# Design review: a minibinder for holo-[acyl-carrier-protein] synthase

The target is bacterial holo-[acyl-carrier-protein] synthase.

Target sequence: MSNIHGIGVDQVNLNRVRKILKKSKSKFEARCFTNHEIEYANKFNDPAKRLGARFAAKEAVMKSLGKGWRELKWKEIEITGGGKPTVNLYGNASELAEINKIGTIHVSLSHENETAIAFVVSEVA

Starting binder: MPRRRRARGKGDTLEEIVYDFVGDERLARRRLRNAWRIFRELPSDELKEEALRGFLAGLSELYGLMSREELARAQRRAVEELRRRR

All structures and binding effects described here were computed rather than measured.

## 1. Arg37→Ser, Glu41→Asp, Glu61→Pro

On binder helix 2, Arg37 hydrogen-bonded to the backbone of target Leu109, and Glu41 formed a salt bridge with target Lys84. Glu61, on helix 3, grazed target Lys63. For this variant, binding probably deteriorated, and the starting design remained the parent. No reliable pose emerged. Shorter side chains may have fallen short of their partners, or proline may have disrupted the helix.

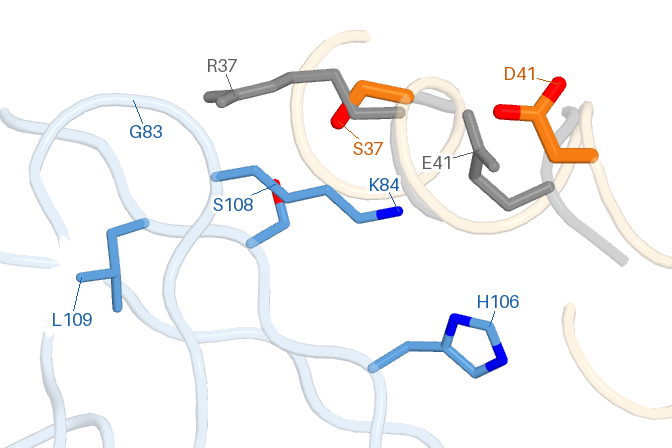
Arg37→Ser and Glu41→Asp, overlaid on the parent's pose near target Lys84 and Leu109, with old side chains gray, new ones orange and target residues blue. The close-ups each come from a single predicted structure, whose polar contacts are dashed; only those that persist from model to model count as bonds in the text.

## 2. Asn34→Tyr

Binder Asn34, on helix 2, hydrogen-bonded with target Ser108 through both side chain and backbone. The swap left predicted affinity about the same and was not kept. Tyrosine retained the backbone bond and lay against target Leu109 and Ser110, so added packing may have offset the lost side-chain bonds.

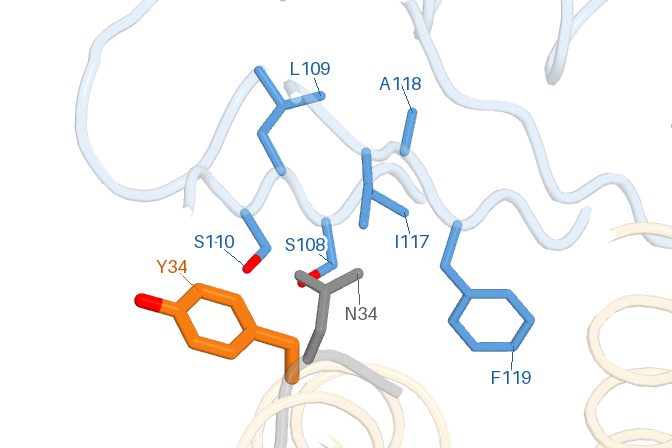
Asn34→Tyr beside target Ser108, Leu109 and Ser110.

## 3. Ile38→Lys

Binder Ile38, on helix 2, nestled against the target strands at His106 to Ser108 and Phe119 to Val121. The variant was predicted to bind less tightly than the parent and was dropped. It had no dependable pose, plausibly because burying a charge on this largely nonpolar patch is costly.

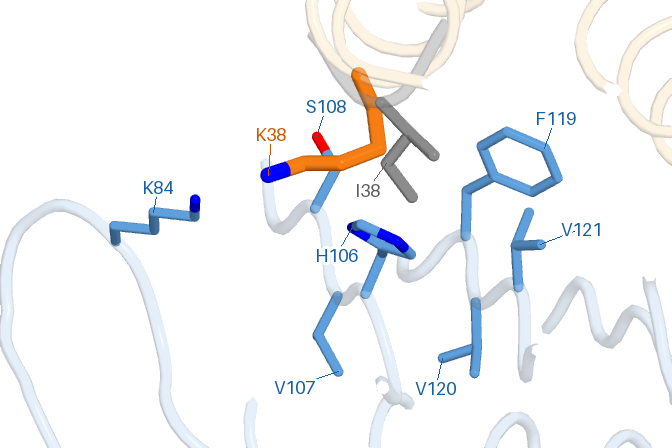
Ile38→Lys, overlaid on the parent's pose near target His106, Phe119 and Val121.

## 4. Phe39→Tyr, Gly54→Ala, Phe55→Ser

Binder Phe39 (helix 2) and Phe55 (helix 3) both leaned on target Phe119, while Gly54 skimmed target Ile7. Following these swaps, the modelled complex was less stable, and the parent stood. The pose was uncertain. Serine may have left Phe119 poorly covered, though the other swaps could also have contributed.

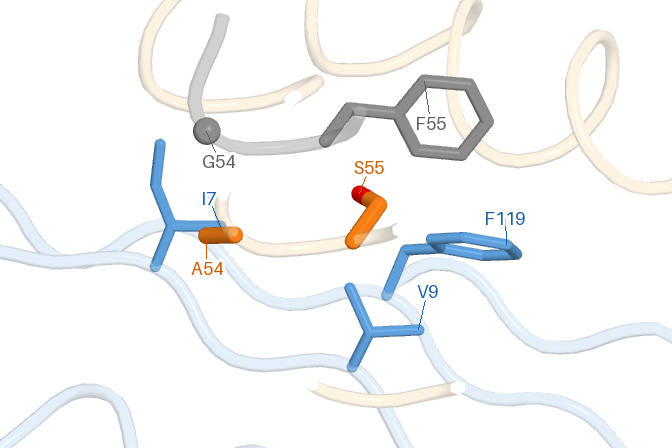
Phe55→Ser and Gly54→Ala near target Ile7, Val9 and Phe119.

## 5. Leu27→Ala, Arg31→Trp, Arg73→Glu

On binder helix 2, Leu27 brushed target Glu112, and Arg31 hydrogen-bonded to target Gln11 and rested on Ile117. Arg73, on helix 4, had no lasting target contact. Versus the parent, the variant was predicted to bind far better, and it became the new parent.

Trp31 spread across target Ser110, His111, Glu112, Thr115 and Ile117, while Ala27 and Glu73 touched little or nothing. Binder Asp24 gained a hydrogen bond to target Asn113, and binder Arg26 a salt bridge with Glu112. A broad ring covering the strands is an appealing explanation, but tryptophan was not tested alone.

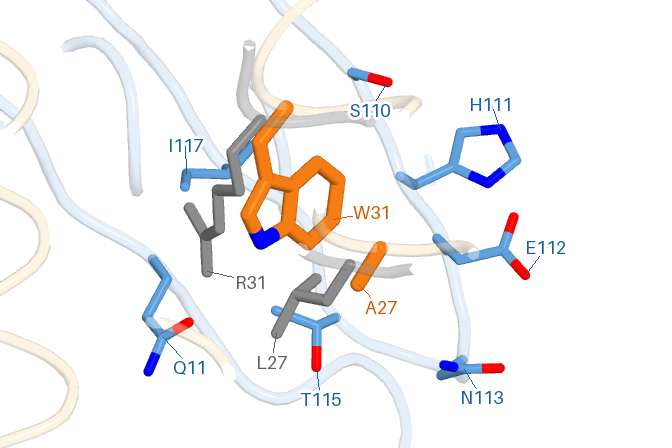
Arg31→Trp and Leu27→Ala near target Gln11, Glu112, Thr115 and Ile117.

## 6. Phe39→Pro, Glu50→Lys, Ala51→Val

Binder Phe39 met target Phe119. On helix 3, Glu50 lay against target Ile4, and Ala51 lightly touched Ile4, Ile7, Phe119 and Val121. Binding probably worsened, so the swaps were discarded. Lys50 still reached Ile4 and Val51 pressed on Ile4 and Val121, but Pro39 lost steady target contact. That loss, or proline's strain on the helix, may have outweighed the added packing.

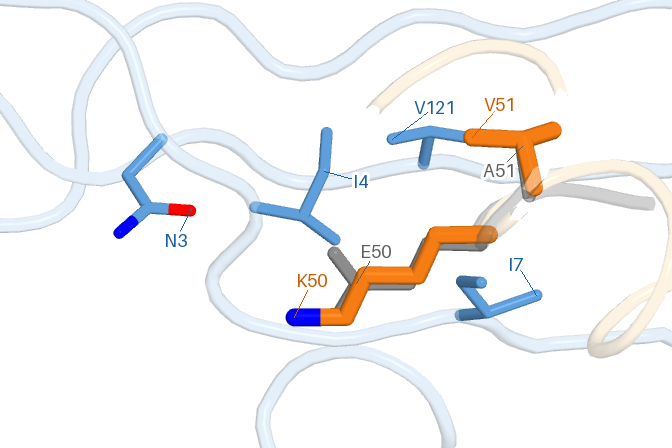
Ala51→Val and Glu50→Lys near target Ile4, Ile7 and Val121.

## 7. Ala51→Arg

Binder Ala51 faced the nonpolar cluster of target Ile4, Ile7, Phe119 and Val121, just within reach. The swap sharply weakened predicted affinity and was rejected. No credible pose was found. A long, charged side chain probably had neither room nor a polar partner there.

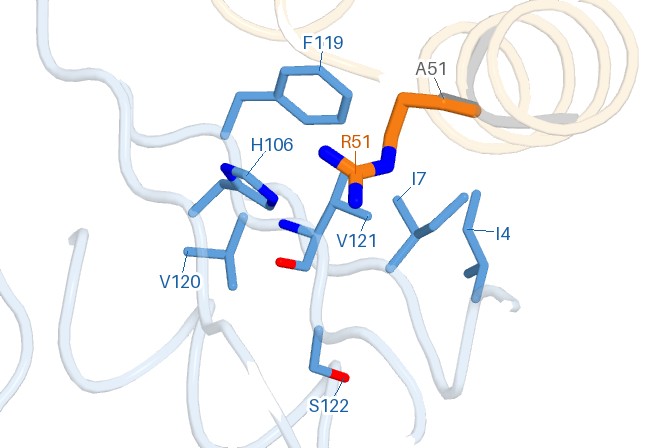
Ala51→Arg, overlaid on the parent's pose near target Ile4, Ile7, Phe119 and Val121.

## 8. Trp31→Met, Asn34→Asp

Binder Trp31 covered the target from Ser110 to Ile117, and Asn34 hydrogen-bonded to target Ser108 and the Leu109 backbone. The variant was expected to bind less tightly than the parent, which was retained.

Met31 touched only Ile117, and Asp34 kept just a hydrogen bond to target Ser110. Binder Asp24 also came close to the like charge of target Glu112. Methionine offers less surface than tryptophan, and aspartate's side chain cannot donate a hydrogen bond to a backbone carbonyl, so either swap could have hurt.

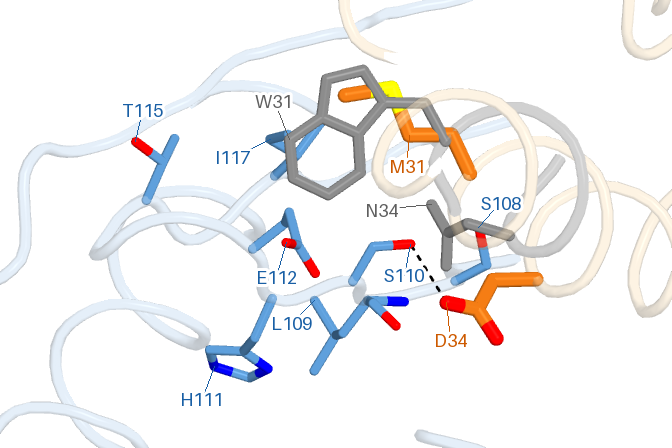
Asn34→Asp and Trp31→Met near target Ser108, Ser110 and Ile117.

## 9. Leu42→Tyr

Binder Leu42, in the loop after helix 2, made glancing contact with target His106, Val121 and Glu123. Following the swap, the computed complex was less stable, and leucine stayed. Tyrosine only grazed the same residues and target Ile4. Binder Trp31 shifted from target Ser110 and His111 toward Val9 and Ala118, but these contacts do not clearly explain the decline.

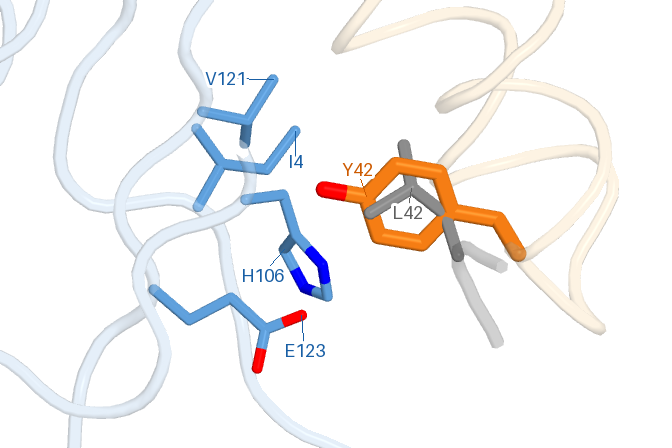
Leu42→Tyr near target Ile4, His106, Val121 and Glu123.

## 10. Phe55→Arg, Glu61→Met

Binder Phe55 rested on target Phe119, and Glu61 skimmed target Lys63. Versus the parent, the variant was predicted to bind far worse and was set aside. It docked differently: Arg55 formed a salt bridge with target Glu59 and touched Lys63, while Met61 met target Val9 and Gln11. A charge facing Phe119 may have made the original pose unfavorable.

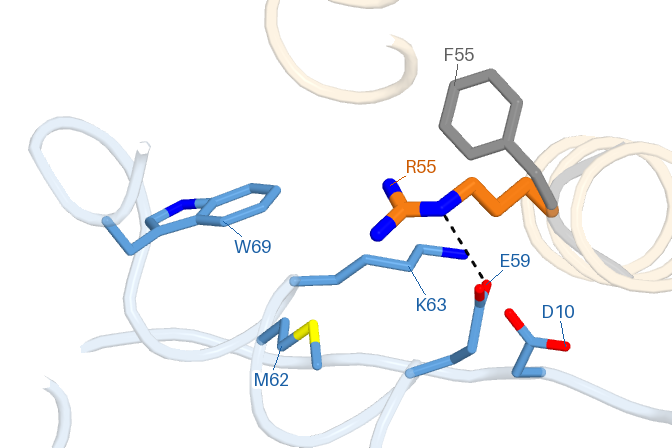
Phe55→Arg near target Glu59 and Lys63, with the parent overlaid on the variant's pose.

## 11. Phe55→Ser, Leu59→Ile

On binder helix 3, Phe55 contacted target Phe119, and Leu59 brushed target Val9 and Ile117. Binding probably deteriorated greatly, so the parent was unchanged. As in step 4, a variant with Ser55 had no reliable pose. This suggested a need for nonpolar bulk at position 55, although serine was never tried alone.

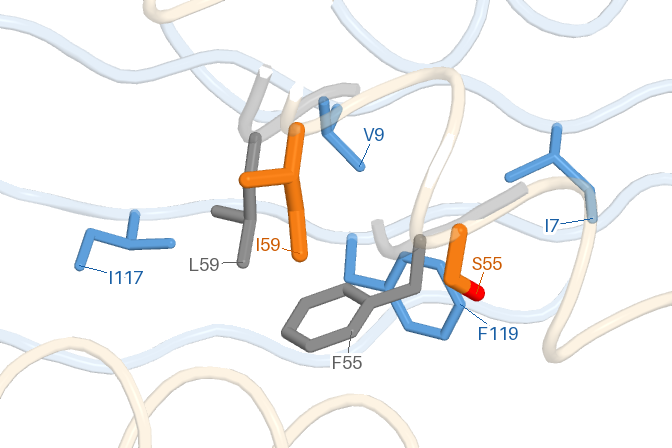
Phe55→Ser and Leu59→Ile near target Val9, Ile117 and Phe119.

## 12. Leu47→Ala

Binder Leu47, on helix 3, lay against Ser2, Asn3 and Ile4 in the target's N-terminal loop. The swap greatly improved predicted affinity and was carried forward.

Ala47 touched only Ile4. Binder Arg30 gained a hydrogen bond to target Ser110 and contact with Ile117, while Trp31 left Ser110 and His111 for Val9 and Asp24 lost its bond to target Asn113. Trimming leucine may have let the binder settle better, but a similar Trp31 shift accompanied the decline in step 9, so the cause remained uncertain.

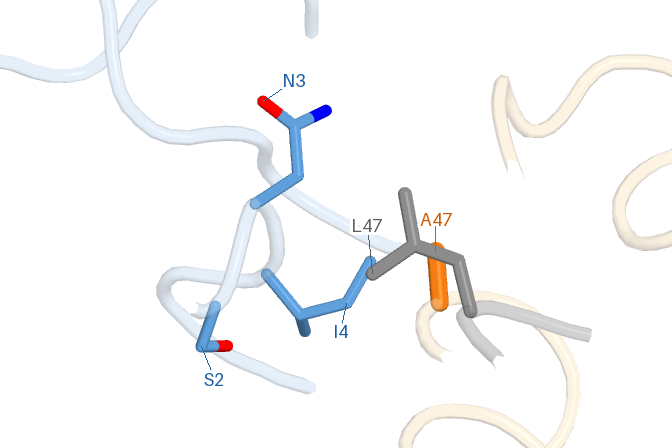
Leu47→Ala beside target Ser2, Asn3 and Ile4.

## 13. Arg37→Gly, Glu41→Asn

Binder Arg37 now only skimmed target Ser108 to Ser110, while Glu41 held its salt bridge with target Lys84. The variant was predicted to bind less tightly than the parent and was dropped. Gly37 had no steady contact, and Asn41 merely grazed target His106. The lost salt bridge and glycine's tendency to loosen helices were both plausible causes.

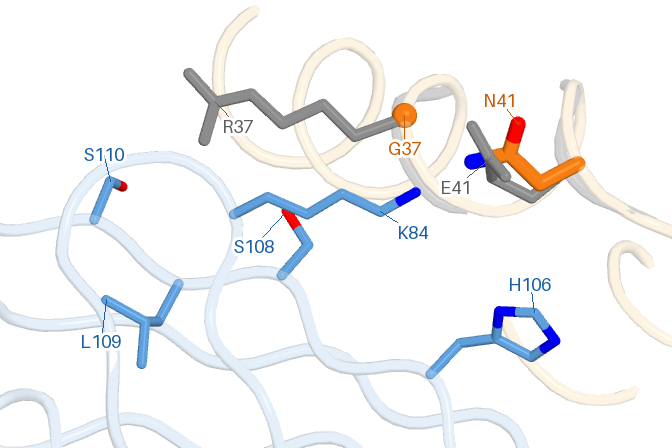
Glu41→Asn and Arg37→Gly near target Lys84, His106 and Leu109.

## 14. Arg30→Phe, Leu42→Gly, Glu50→Gln

Binder Arg30, on helix 2, formed a salt bridge with target Glu112, hydrogen-bonded to Ser110 and touched Ile117. Leu42 rested on target Ile4 and His106, and Glu50 hydrogen-bonded to target Ser2. Following the swaps, the modelled complex was far less stable, and the parent stood. No trustworthy pose emerged. Phenylalanine cannot pair with Glu112 and glycine has no side chain to pack, so both ends of the interface may have suffered.

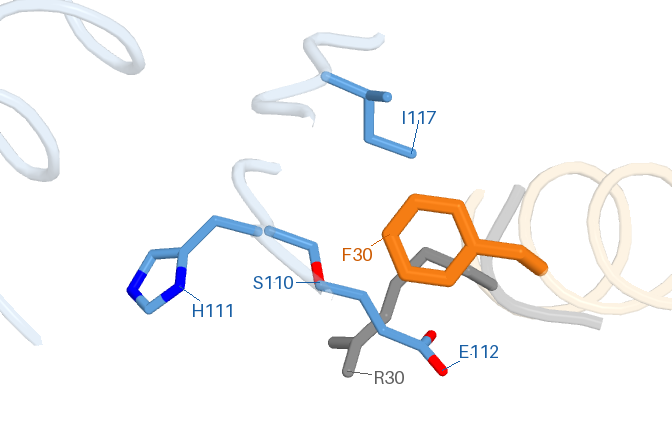
Arg30→Phe near target Ser110, Glu112 and Ile117.

## 15. Ala27→Leu, Pro43→Arg

Binder Ala27 had no steady target contact, and Pro43, in the loop, brushed target Asn3 and Glu123. Versus the parent, the variant was expected to bind better, and it became the parent.

The restored Leu27 lay against target Glu112 and Thr115, while Arg43 only grazed Asn3, Glu123 and Val124. Binder Arg30 lost its bond to target Ser110. Leucine's packing may have helped, as might a positive charge near Glu123, but neither was isolated.

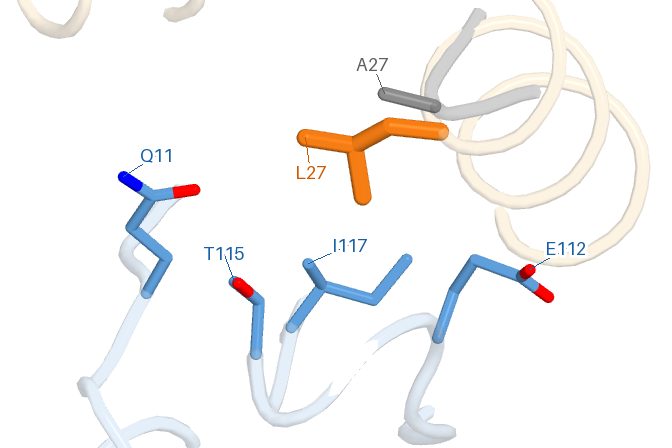
Ala27→Leu near target Glu112, Thr115 and Ile117.

## 16. Phe39→Ile

Binder Phe39 still leaned on target Phe119. For this variant, binding probably persisted about unchanged, and phenylalanine was kept. Isoleucine maintained the contact amid small shifts elsewhere, suggesting that nonpolar bulk mattered more here than an aromatic ring.

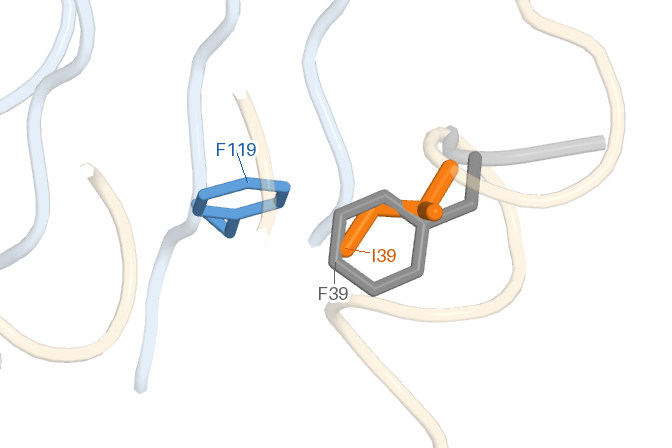
Phe39→Ile beside target Phe119.

## 17. Ala47→Met, Phe55→Met

Binder Ala47 touched target Ile4, and Phe55 met target Phe119. The swaps left predicted affinity roughly as it was and were not adopted. Met47 reached target Ser2, Asn3, Ile4 and Glu123, and Met55 stayed on Phe119. Unless opposing effects cancelled, both positions tolerated a flexible nonpolar chain, so small size alone may not explain step 12.

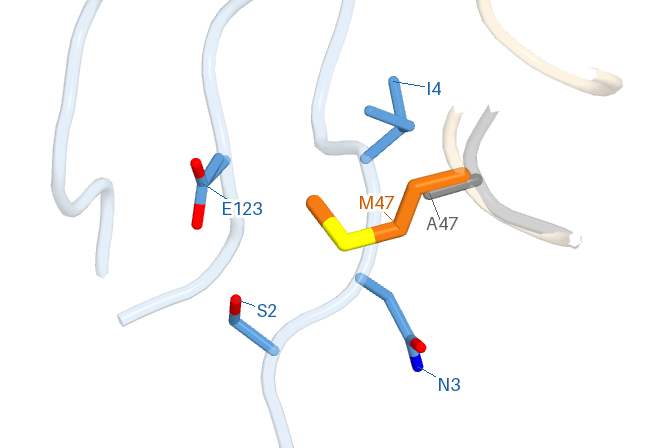
Ala47→Met near target Ser2, Asn3, Ile4 and Glu123.

## What the predictions favor

The best design came from step 15, with a confidently modelled interface and far better predicted binding than the start. It carried Arg31→Trp, Pro43→Arg, Leu47→Ala and Arg73→Glu.

Final binder: MPRRRRARGKGDTLEEIVYDFVGDERLARRWLRNAWRIFRELRSDEAKEEALRGFLAGLSELYGLMSREELAEAQRRAVEELRRRR

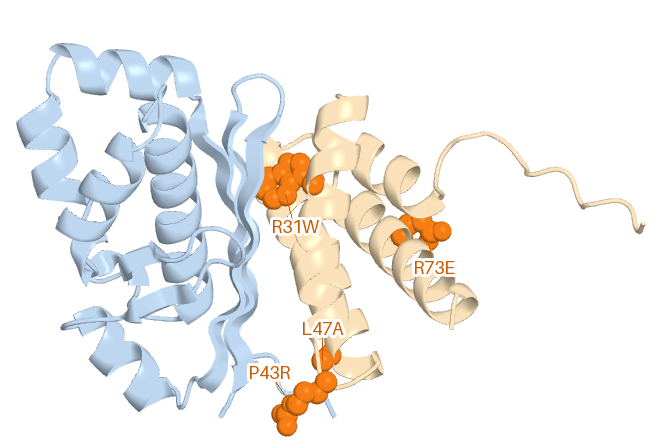
The final complex, with the target pale blue, the binder pale orange and side chains that differ from the start as orange spheres.

The predictions favor a nonpolar core over the target's strands. Binder Ile38 covered target His106 to Ser108 and Phe119 to Val121, while binder Ala35, Phe39 and Phe55 surrounded Phe119. Isoleucine at 39 and, in a paired swap, methionine at 55 were tolerated. Binder Trp31 supplied a broad ring over target Val9 and Ile117, with binder Leu62 and Tyr63 meeting target Gln11 nearby.

Around that core, they favor binder Arg30 paired with target Glu112, leucine at 27 beside it, and Asn34 bonding to target Ser108 and Leu109, although tyrosine served about as well. Binder Arg37 and Glu41 seem worth keeping, though they were only changed together. Near target Ile4, they favor leucine over tyrosine at binder position 42, and alanine over leucine at 47.

The clearest thing to avoid is a long, positively charged side chain at binder position 38 or 51. Serine or arginine at 55, and proline or glycine introduced into the contact helices, also accompanied weaker predicted binding, though always alongside other swaps.